User: The target is a DUF306 domain-containing protein from Neoroseomonas, possibly just one domain of it: MPLSRRSAMLACLALTAAPAAFAQAPSNLSGHWRTDAIGAARLPATPHPDITFGAEGRAYGSSGCSRFMGGFTLDGAALRFDPIAGTRMACEPPAMEVEQRFLDALAAVRGWRLEGPALLLTDGTGATVLRLLRAEAG

The starting binder is this nanobody: QVKLEESGGGLVQAGGSLRLSCAASGRTFSIELMGWFRQTPGKERELVAAISWSNGGTHYADSVKGRFTISRDNAKSTVYLQMNSLKPEDTAVYYCAALLEGDPDQYWGPGTQVTVSS

Predicted complex (target, then binder):
Amino acid sequence: MPLSRRSAMLACLALTAAPAAFAQAPSNLSGHWRTDAIGAARLPATPHPDITFGAEGRAYGSSGCSRFMGGFTLDGAALRFDPIAGTRMACEPPAMEVEQRFLDALAAVRGWRLEGPALLLTDGTGATVLRLLRAEAG
Amino acid sequence: QVKLEESGGGLVQAGGSLRLSCAASGRTFSIELMGWFRQTPGKERELVAAISWSNGGTHYADSVKGRFTISRDNAKSTVYLQMNSLKPEDTAVYYCAALLEGDPDQYWGPGTQVTVSS
């Protein structure tokens, strides 16, 4: 187990994230990120899904051809997304395939870490499911 | 920029119904997606329902499917949440949220309290 091994073993049925229920991401996670790779595969030039980690545990962005919103919970390096709502826009197959891969990856996320300029979102085995780079502030 | 304002919250008996409204004002022509989040005392917040502004497609959390219905009135820039068969577990502050075309920010309102008594 990585750095978040402390005392997470206490409460079973009561969600152990209770005191950290304010899911405000730390400054090195919060903000706007653009997807560089899903799993091991780098993305083509377009589309590049993006996600913002916003206030009060709200996540939102673009999945490629659709806009989405949802929530996340954060406890140290542990990260989990609630089910995501999106606009489900019809678009050309390359973008629809990227969208499906992105949303599947979000559902699998269980942790995060930084590696240089990249944000790596990882699944329950520690494998990277999303690699992102900071997007420019708009 | 948009301003969101919720209404329709209150106290209701278990099994009852409430209808929440969220009126948007400002740059409402850019709305792409609107929805409802709730924050339950002692629990994490959750996305409850959302509706696509262009095609009317909807999304519901599993905990509310079959009981809640989201709808929209594009002319009034308003989204509604019809909540039927309410349970004490639905007690929460309900927040309206919106995403606008070309705007990286998510907008949300101040919230409205819903209390379901047993």

Where does it sit?

Reply: It lies across target strands carrying Arg58, Tyr60, Arg67, Phe68 and Met69, and against the loop from Asp82 to Met89. Numbering is sequential along each chain, not by an antibody scheme. All structures and outcomes here are computed, and none is measured in a lab. Each variant is compared with the template, the best design so far.

User: Binder Asp105, in CDR3, grazes target Tyr60. What does Asp105 to Asn do?

Reply: It scores below the template, with no reliable pose. The acidic charge may matter on this arginine-rich surface, though such a light contact cannot establish that.

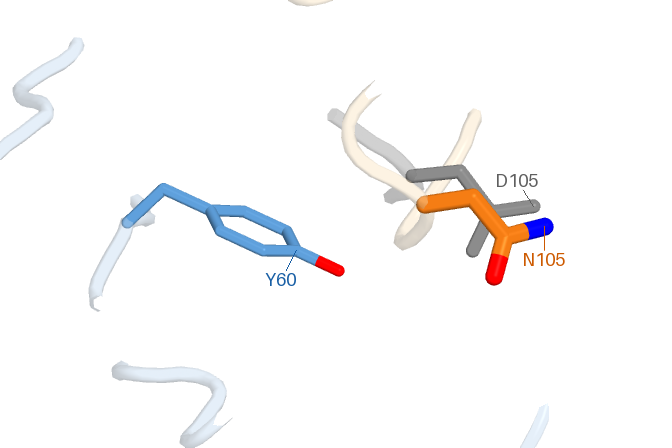
Asp105 to Asn near target Tyr60, with the old side chain gray, the new one orange and target residues blue. In every panel, a dashed line is a polar contact in that particular model; the discussion ignores those that don't recur across predictions.

User: Nearby, binder Glu101 brushes target Arg67. What about Glu101 to Asp?

Reply: The mutation is predicted to be harmless but no help, so the template stays. The shorter acid makes no consistent target contact, suggesting the original touch contributes little.

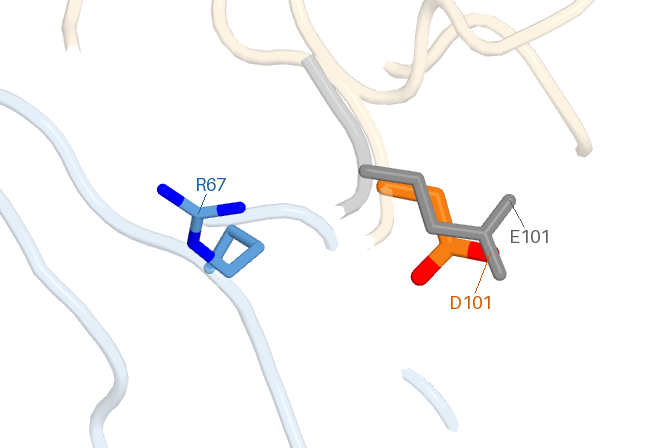
Glu101 to Asp, with target Arg67.

User: Binder Gly35, in CDR1, just reaches target Met69. How does Gly35 to Leu fare?

Reply: It is predicted to diminish binding, and the model finds no dependable placement. There may be too little room for a branched side chain beside Met69.

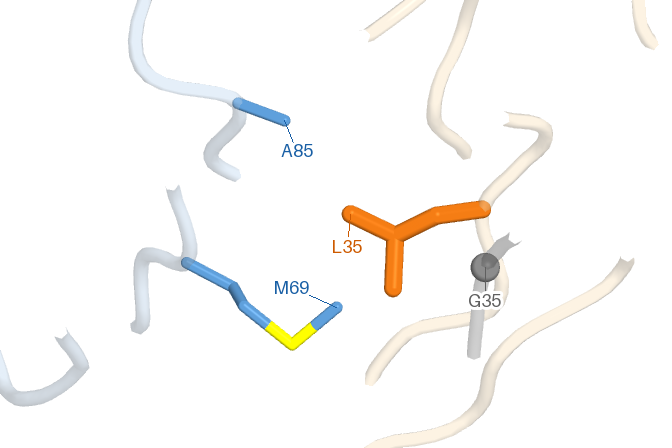
Gly35 to Leu, with target Met69 and Ala85.

User: And Asp103 to Lys in CDR3, where the aspartate skims target Arg67?

Reply: That is predicted to boost binding greatly, and it becomes the template. Lys103 forms a backbone hydrogen bond to Arg67. Charge attraction to that arginine cannot explain the gain, so the loop may be settling into a shape that presents its backbone better.

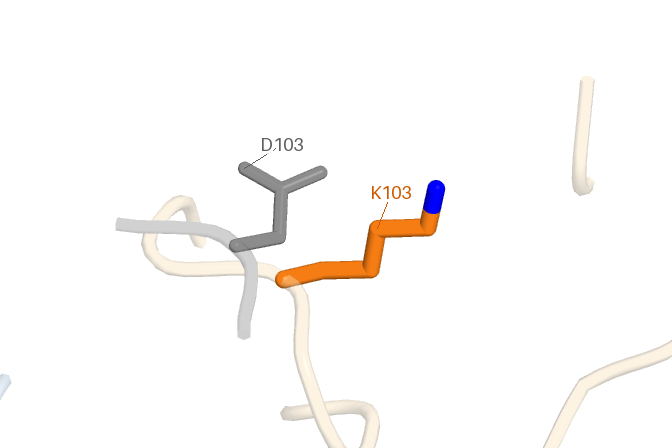
Asp103 to Lys, with no target residue near enough to draw.

User: Binder Leu33, in CDR1, rests against target Phe68, Met69, Gly86 and Thr87. What happens with Leu33 to Tyr?

Reply: The variant is far less likely to bind, by the model, and has no convincing pose. Leucine sits between a strand and a loop, where a rigid aromatic ring probably fits poorly.

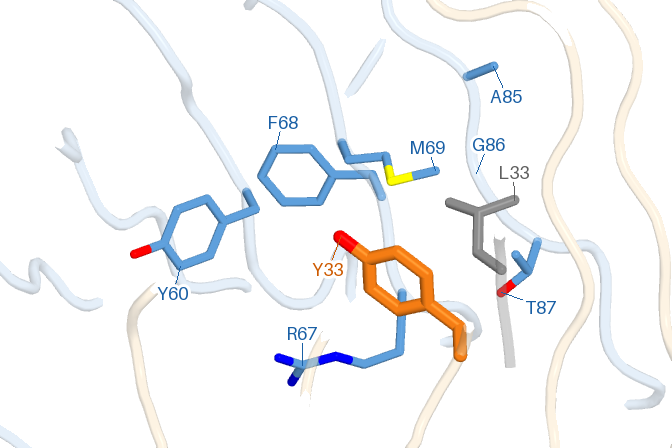
Leu33 to Tyr, with target residues including Phe68, Met69, Gly86 and Thr87.

User: In CDR2, binder Ser54 lightly touches target Thr87 and Met89. Does Ser54 to Gly matter?

Reply: It scores level with the template, which is retained. Glycine has no lasting contact with the target, so the serine's hydroxyl appears dispensable.

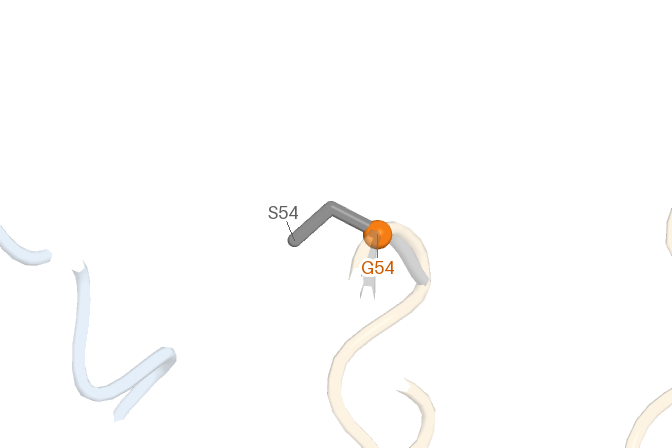
Ser54 to Gly, with the old binder laid onto the new pose and no target residue near enough to draw.

User: What about His59 to Trp together with Leu100 to Gln? Binder His59 lies against target Pro83 and Ala85, and Leu100 makes a backbone hydrogen bond to target Arg67.

Reply: The pair is predicted to destabilize the complex severely. Trp59 keeps the histidine's contacts, but Gln100 only grazes Arg67. Binder Leu99 also loses target Phe68, although binder Gln106 gains a backbone hydrogen bond to target Tyr60. A displaced CDR3 is plausible, but neither mutation can be blamed alone.

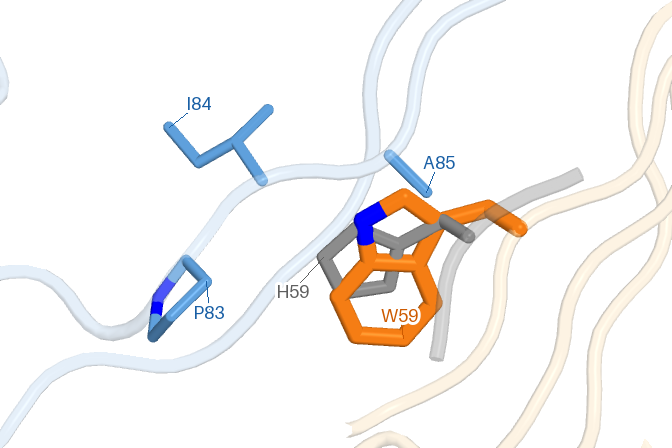
His59 to Trp, with target Pro83, Ile84 and Ala85.

User: How about Gly57 to Asn with Ala97 to Asp? Binder Gly57, in CDR2, has no regular contact, while Ala97, at the base of CDR3, sits against target Met69.

Reply: Together they are predicted to be helpful, and both enter the template. Asn57 brushes target Thr87 and Arg88. Asp97 keeps the Met69 contact and lies against target Arg58, forming a salt bridge. That charge pairing is an appealing explanation, though this variant does not separate the two mutations.

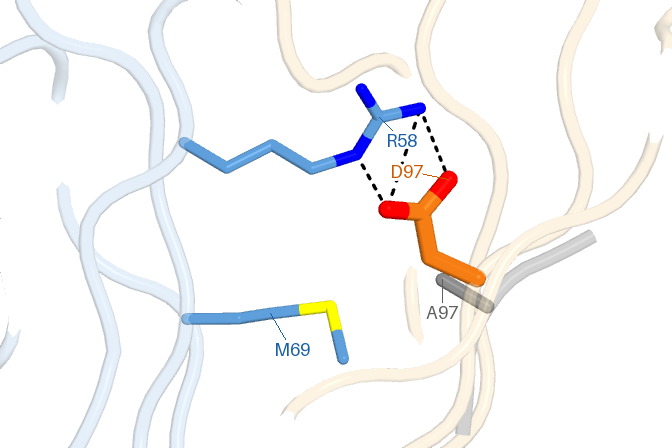
Ala97 to Asp, with target Arg58 and Met69.

User: Binder Leu33 still nestles against target Phe68, Met69, Gly86 and Thr87. What does Leu33 to Phe give?

Reply: It scores far below the template, without a trustworthy pose. Phenylalanine lacks tyrosine's hydroxyl yet fares similarly, which points to the ring's bulk or shape as the problem.

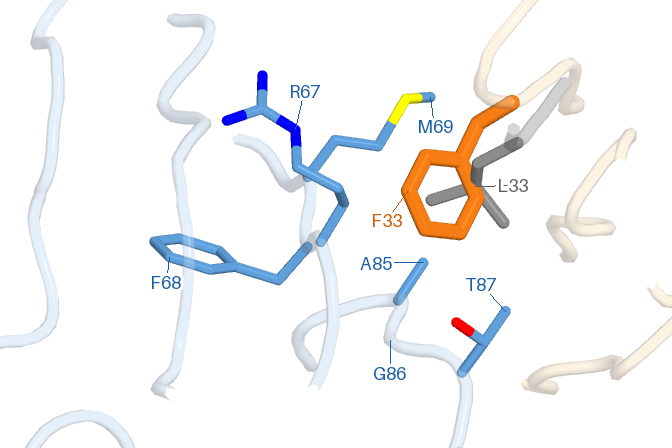
Leu33 to Phe, with target residues including Phe68, Met69, Gly86 and Thr87.

User: And Asn57 to Tyr, given the asparagine's faint contact with target Thr87 and Arg88?

Reply: Predicted binding is about unchanged, and Asn57 stays. The tyrosine leans on Arg88 and hydrogen-bonds to it, while binder Ser52 gains a hydrogen bond to the backbone of Thr87. These additions bring no evident benefit, perhaps because bonds at an exposed edge compete with water.

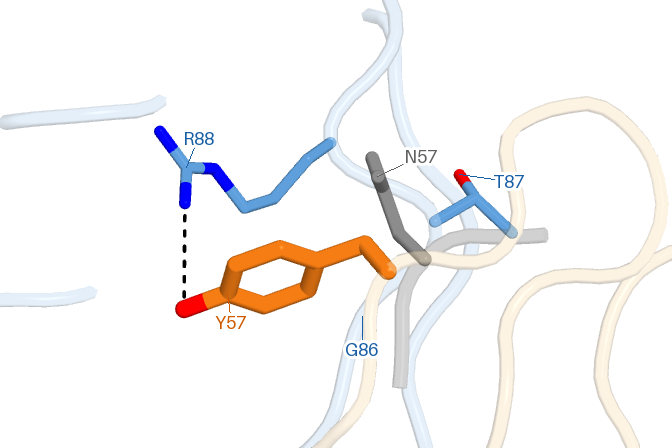
Asn57 to Tyr, with target Gly86, Thr87 and Arg88.

User: Binder Leu100 has that backbone hydrogen bond to target Arg67. What about Leu100 to Ile?

Reply: The model makes this variant less likely to bind. Ile100 has no persistent target contact, and binder Leu47 loses target Met69, though binder Glu32 now presses against Arg67. The backbone bond disappears with both isoleucine and glutamine here, so leucine may help hold the loop in the shape that bond requires.

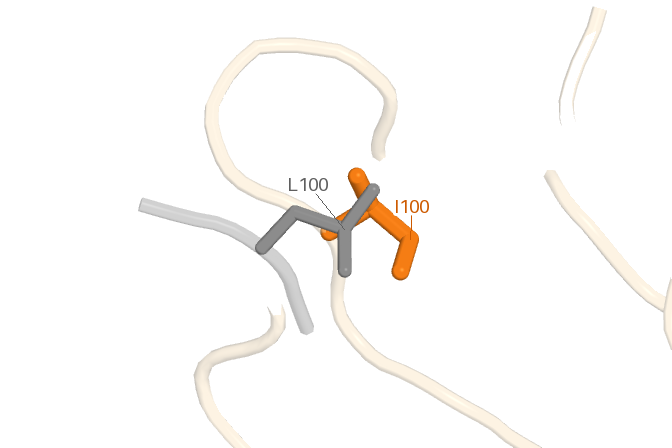
Leu100 to Ile, with no target residue near enough to draw.

User: Binder Asp97 contacts target Met69 and forms a salt bridge with Arg58. How does Asp97 to Asn compare?

Reply: It is predicted to be very harmful, and no reliable pose emerges. Asparagine is nearly the same size but neutral, which supports a role for the salt bridge. Since the earlier alanine allows a pose without that bridge, there may also be a cost to enclosing a polar group that lacks a strong partner.

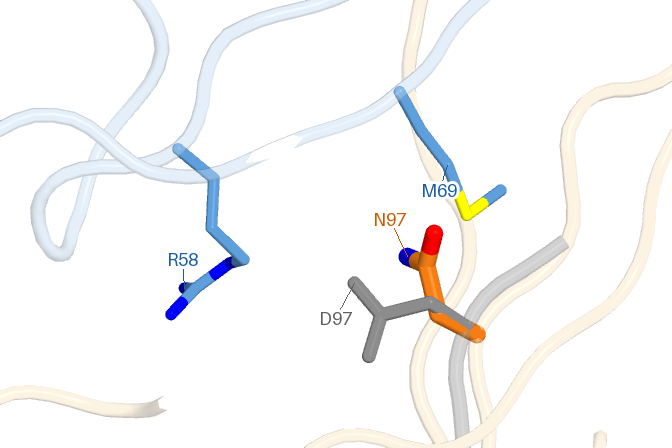
Asp97 to Asn, with target Arg58 and Met69.

User: In CDR3, binder Gln106 lies against target Tyr60 and Met69. What follows from Gln106 to Met?

Reply: The mutation is predicted to stabilize the complex and joins the template. Met106 keeps both contacts and adds target Arg58, while binder Asp97 gives up its contact with Met69. A flexible, nonpolar chain probably suits a patch made of an aromatic ring, a methionine and an arginine's hydrocarbon stem.

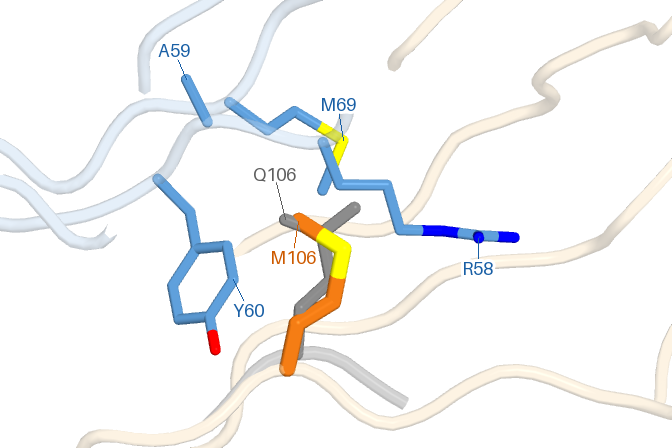
Gln106 to Met, with target Arg58, Ala59, Tyr60 and Met69.

User: What about Ala50 to Leu with Ser54 to His, both in CDR2? Binder Ala50 skims target Met69 and Ala85, and Ser54 skims Met89.

Reply: This combination is predicted to diminish binding sharply. Leu50 presses on Met69 and Ala85, while His54 makes no stable contact. Binder Phe37 gains Met69, but binder Leu47 loses target Met69 and Gly70, and binder His59 loses target Pro83. The larger leucine may crowd its neighbors off the target, although the histidine's share is unresolved.

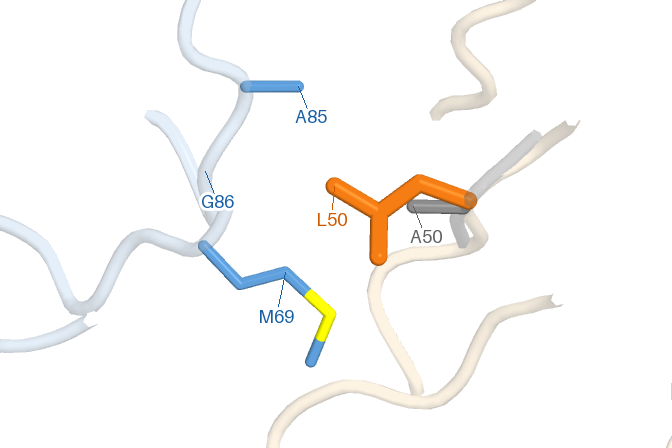
Ala50 to Leu, with target Met69, Ala85 and Gly86.

User: Binder His59 rests on target Pro83 and Ala85. What does His59 to Phe do?

Reply: It scores about the same as the template, so histidine remains. Phenylalanine keeps both contacts and adds target Ile84. Either ring seems able to cover this nonpolar stretch of loop.

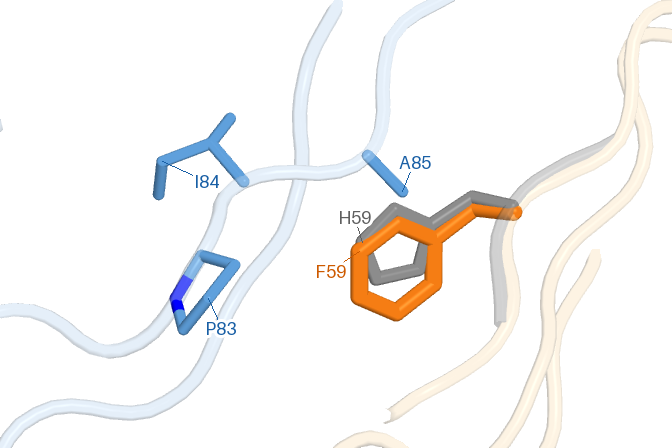
His59 to Phe, with target Pro83, Ile84 and Ala85.

User: Which design is best overall?

Reply: It is the one carrying Gly57 to Asn, Ala97 to Asp, Asp103 to Lys and Gln106 to Met. It scores far above the starting nanobody, and its predicted interface is confident.

Its sequence is: QVKLEESGGGLVQAGGSLRLSCAASGRTFSIELMGWFRQTPGKERELVAAISWSNGNTHYADSVKGRFTISRDNAKSTVYLQMNSLKPEDTAVYYCDALLEGKPDMYWGPGTQVTVSS

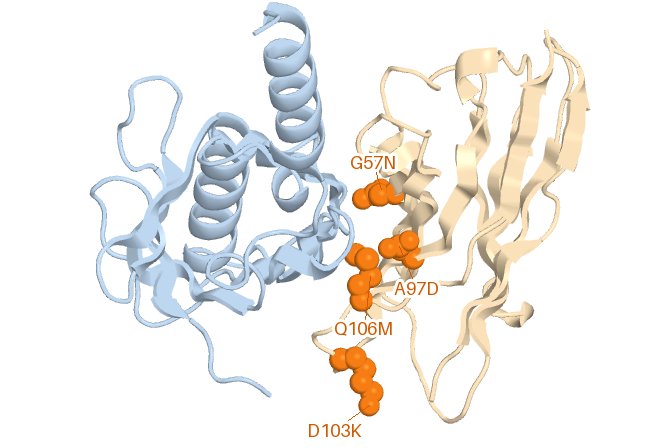
The whole final complex, with the target pale blue, the binder pale orange and side chains that differ from the start as orange spheres.

User: What does this target want from a binder?

Reply: The predictions favor nonpolar contact around target Met69 and Tyr60, flanked by polar partners for two arginines. Binder Leu33, Leu47, Leu99 and Met106 surround Met69, with leucine preferred to aromatics at 33 and methionine to glutamine at 106. Target Arg58 is best met by an acid at binder position 97, with Phe37, Met106 and Trp108 alongside. Target Arg67 takes a salt bridge from binder Glu32 and hydrogen bonds from the backbones of Leu100 and Lys103. Framework contacts such as Phe37 and Leu47 are untested by mutation, as are Glu32 and Leu99.

The predictions argue against bulk at binder position 35 and possibly 50, against neutralizing Asp97 or Asp105, and against replacing Leu100, even with isoleucine. Binder positions 54, 57, 59 and 101 tolerate the single substitutions tried, but extra contacts with the target's Pro83 to Arg88 stretch bring no predicted gain in themselves.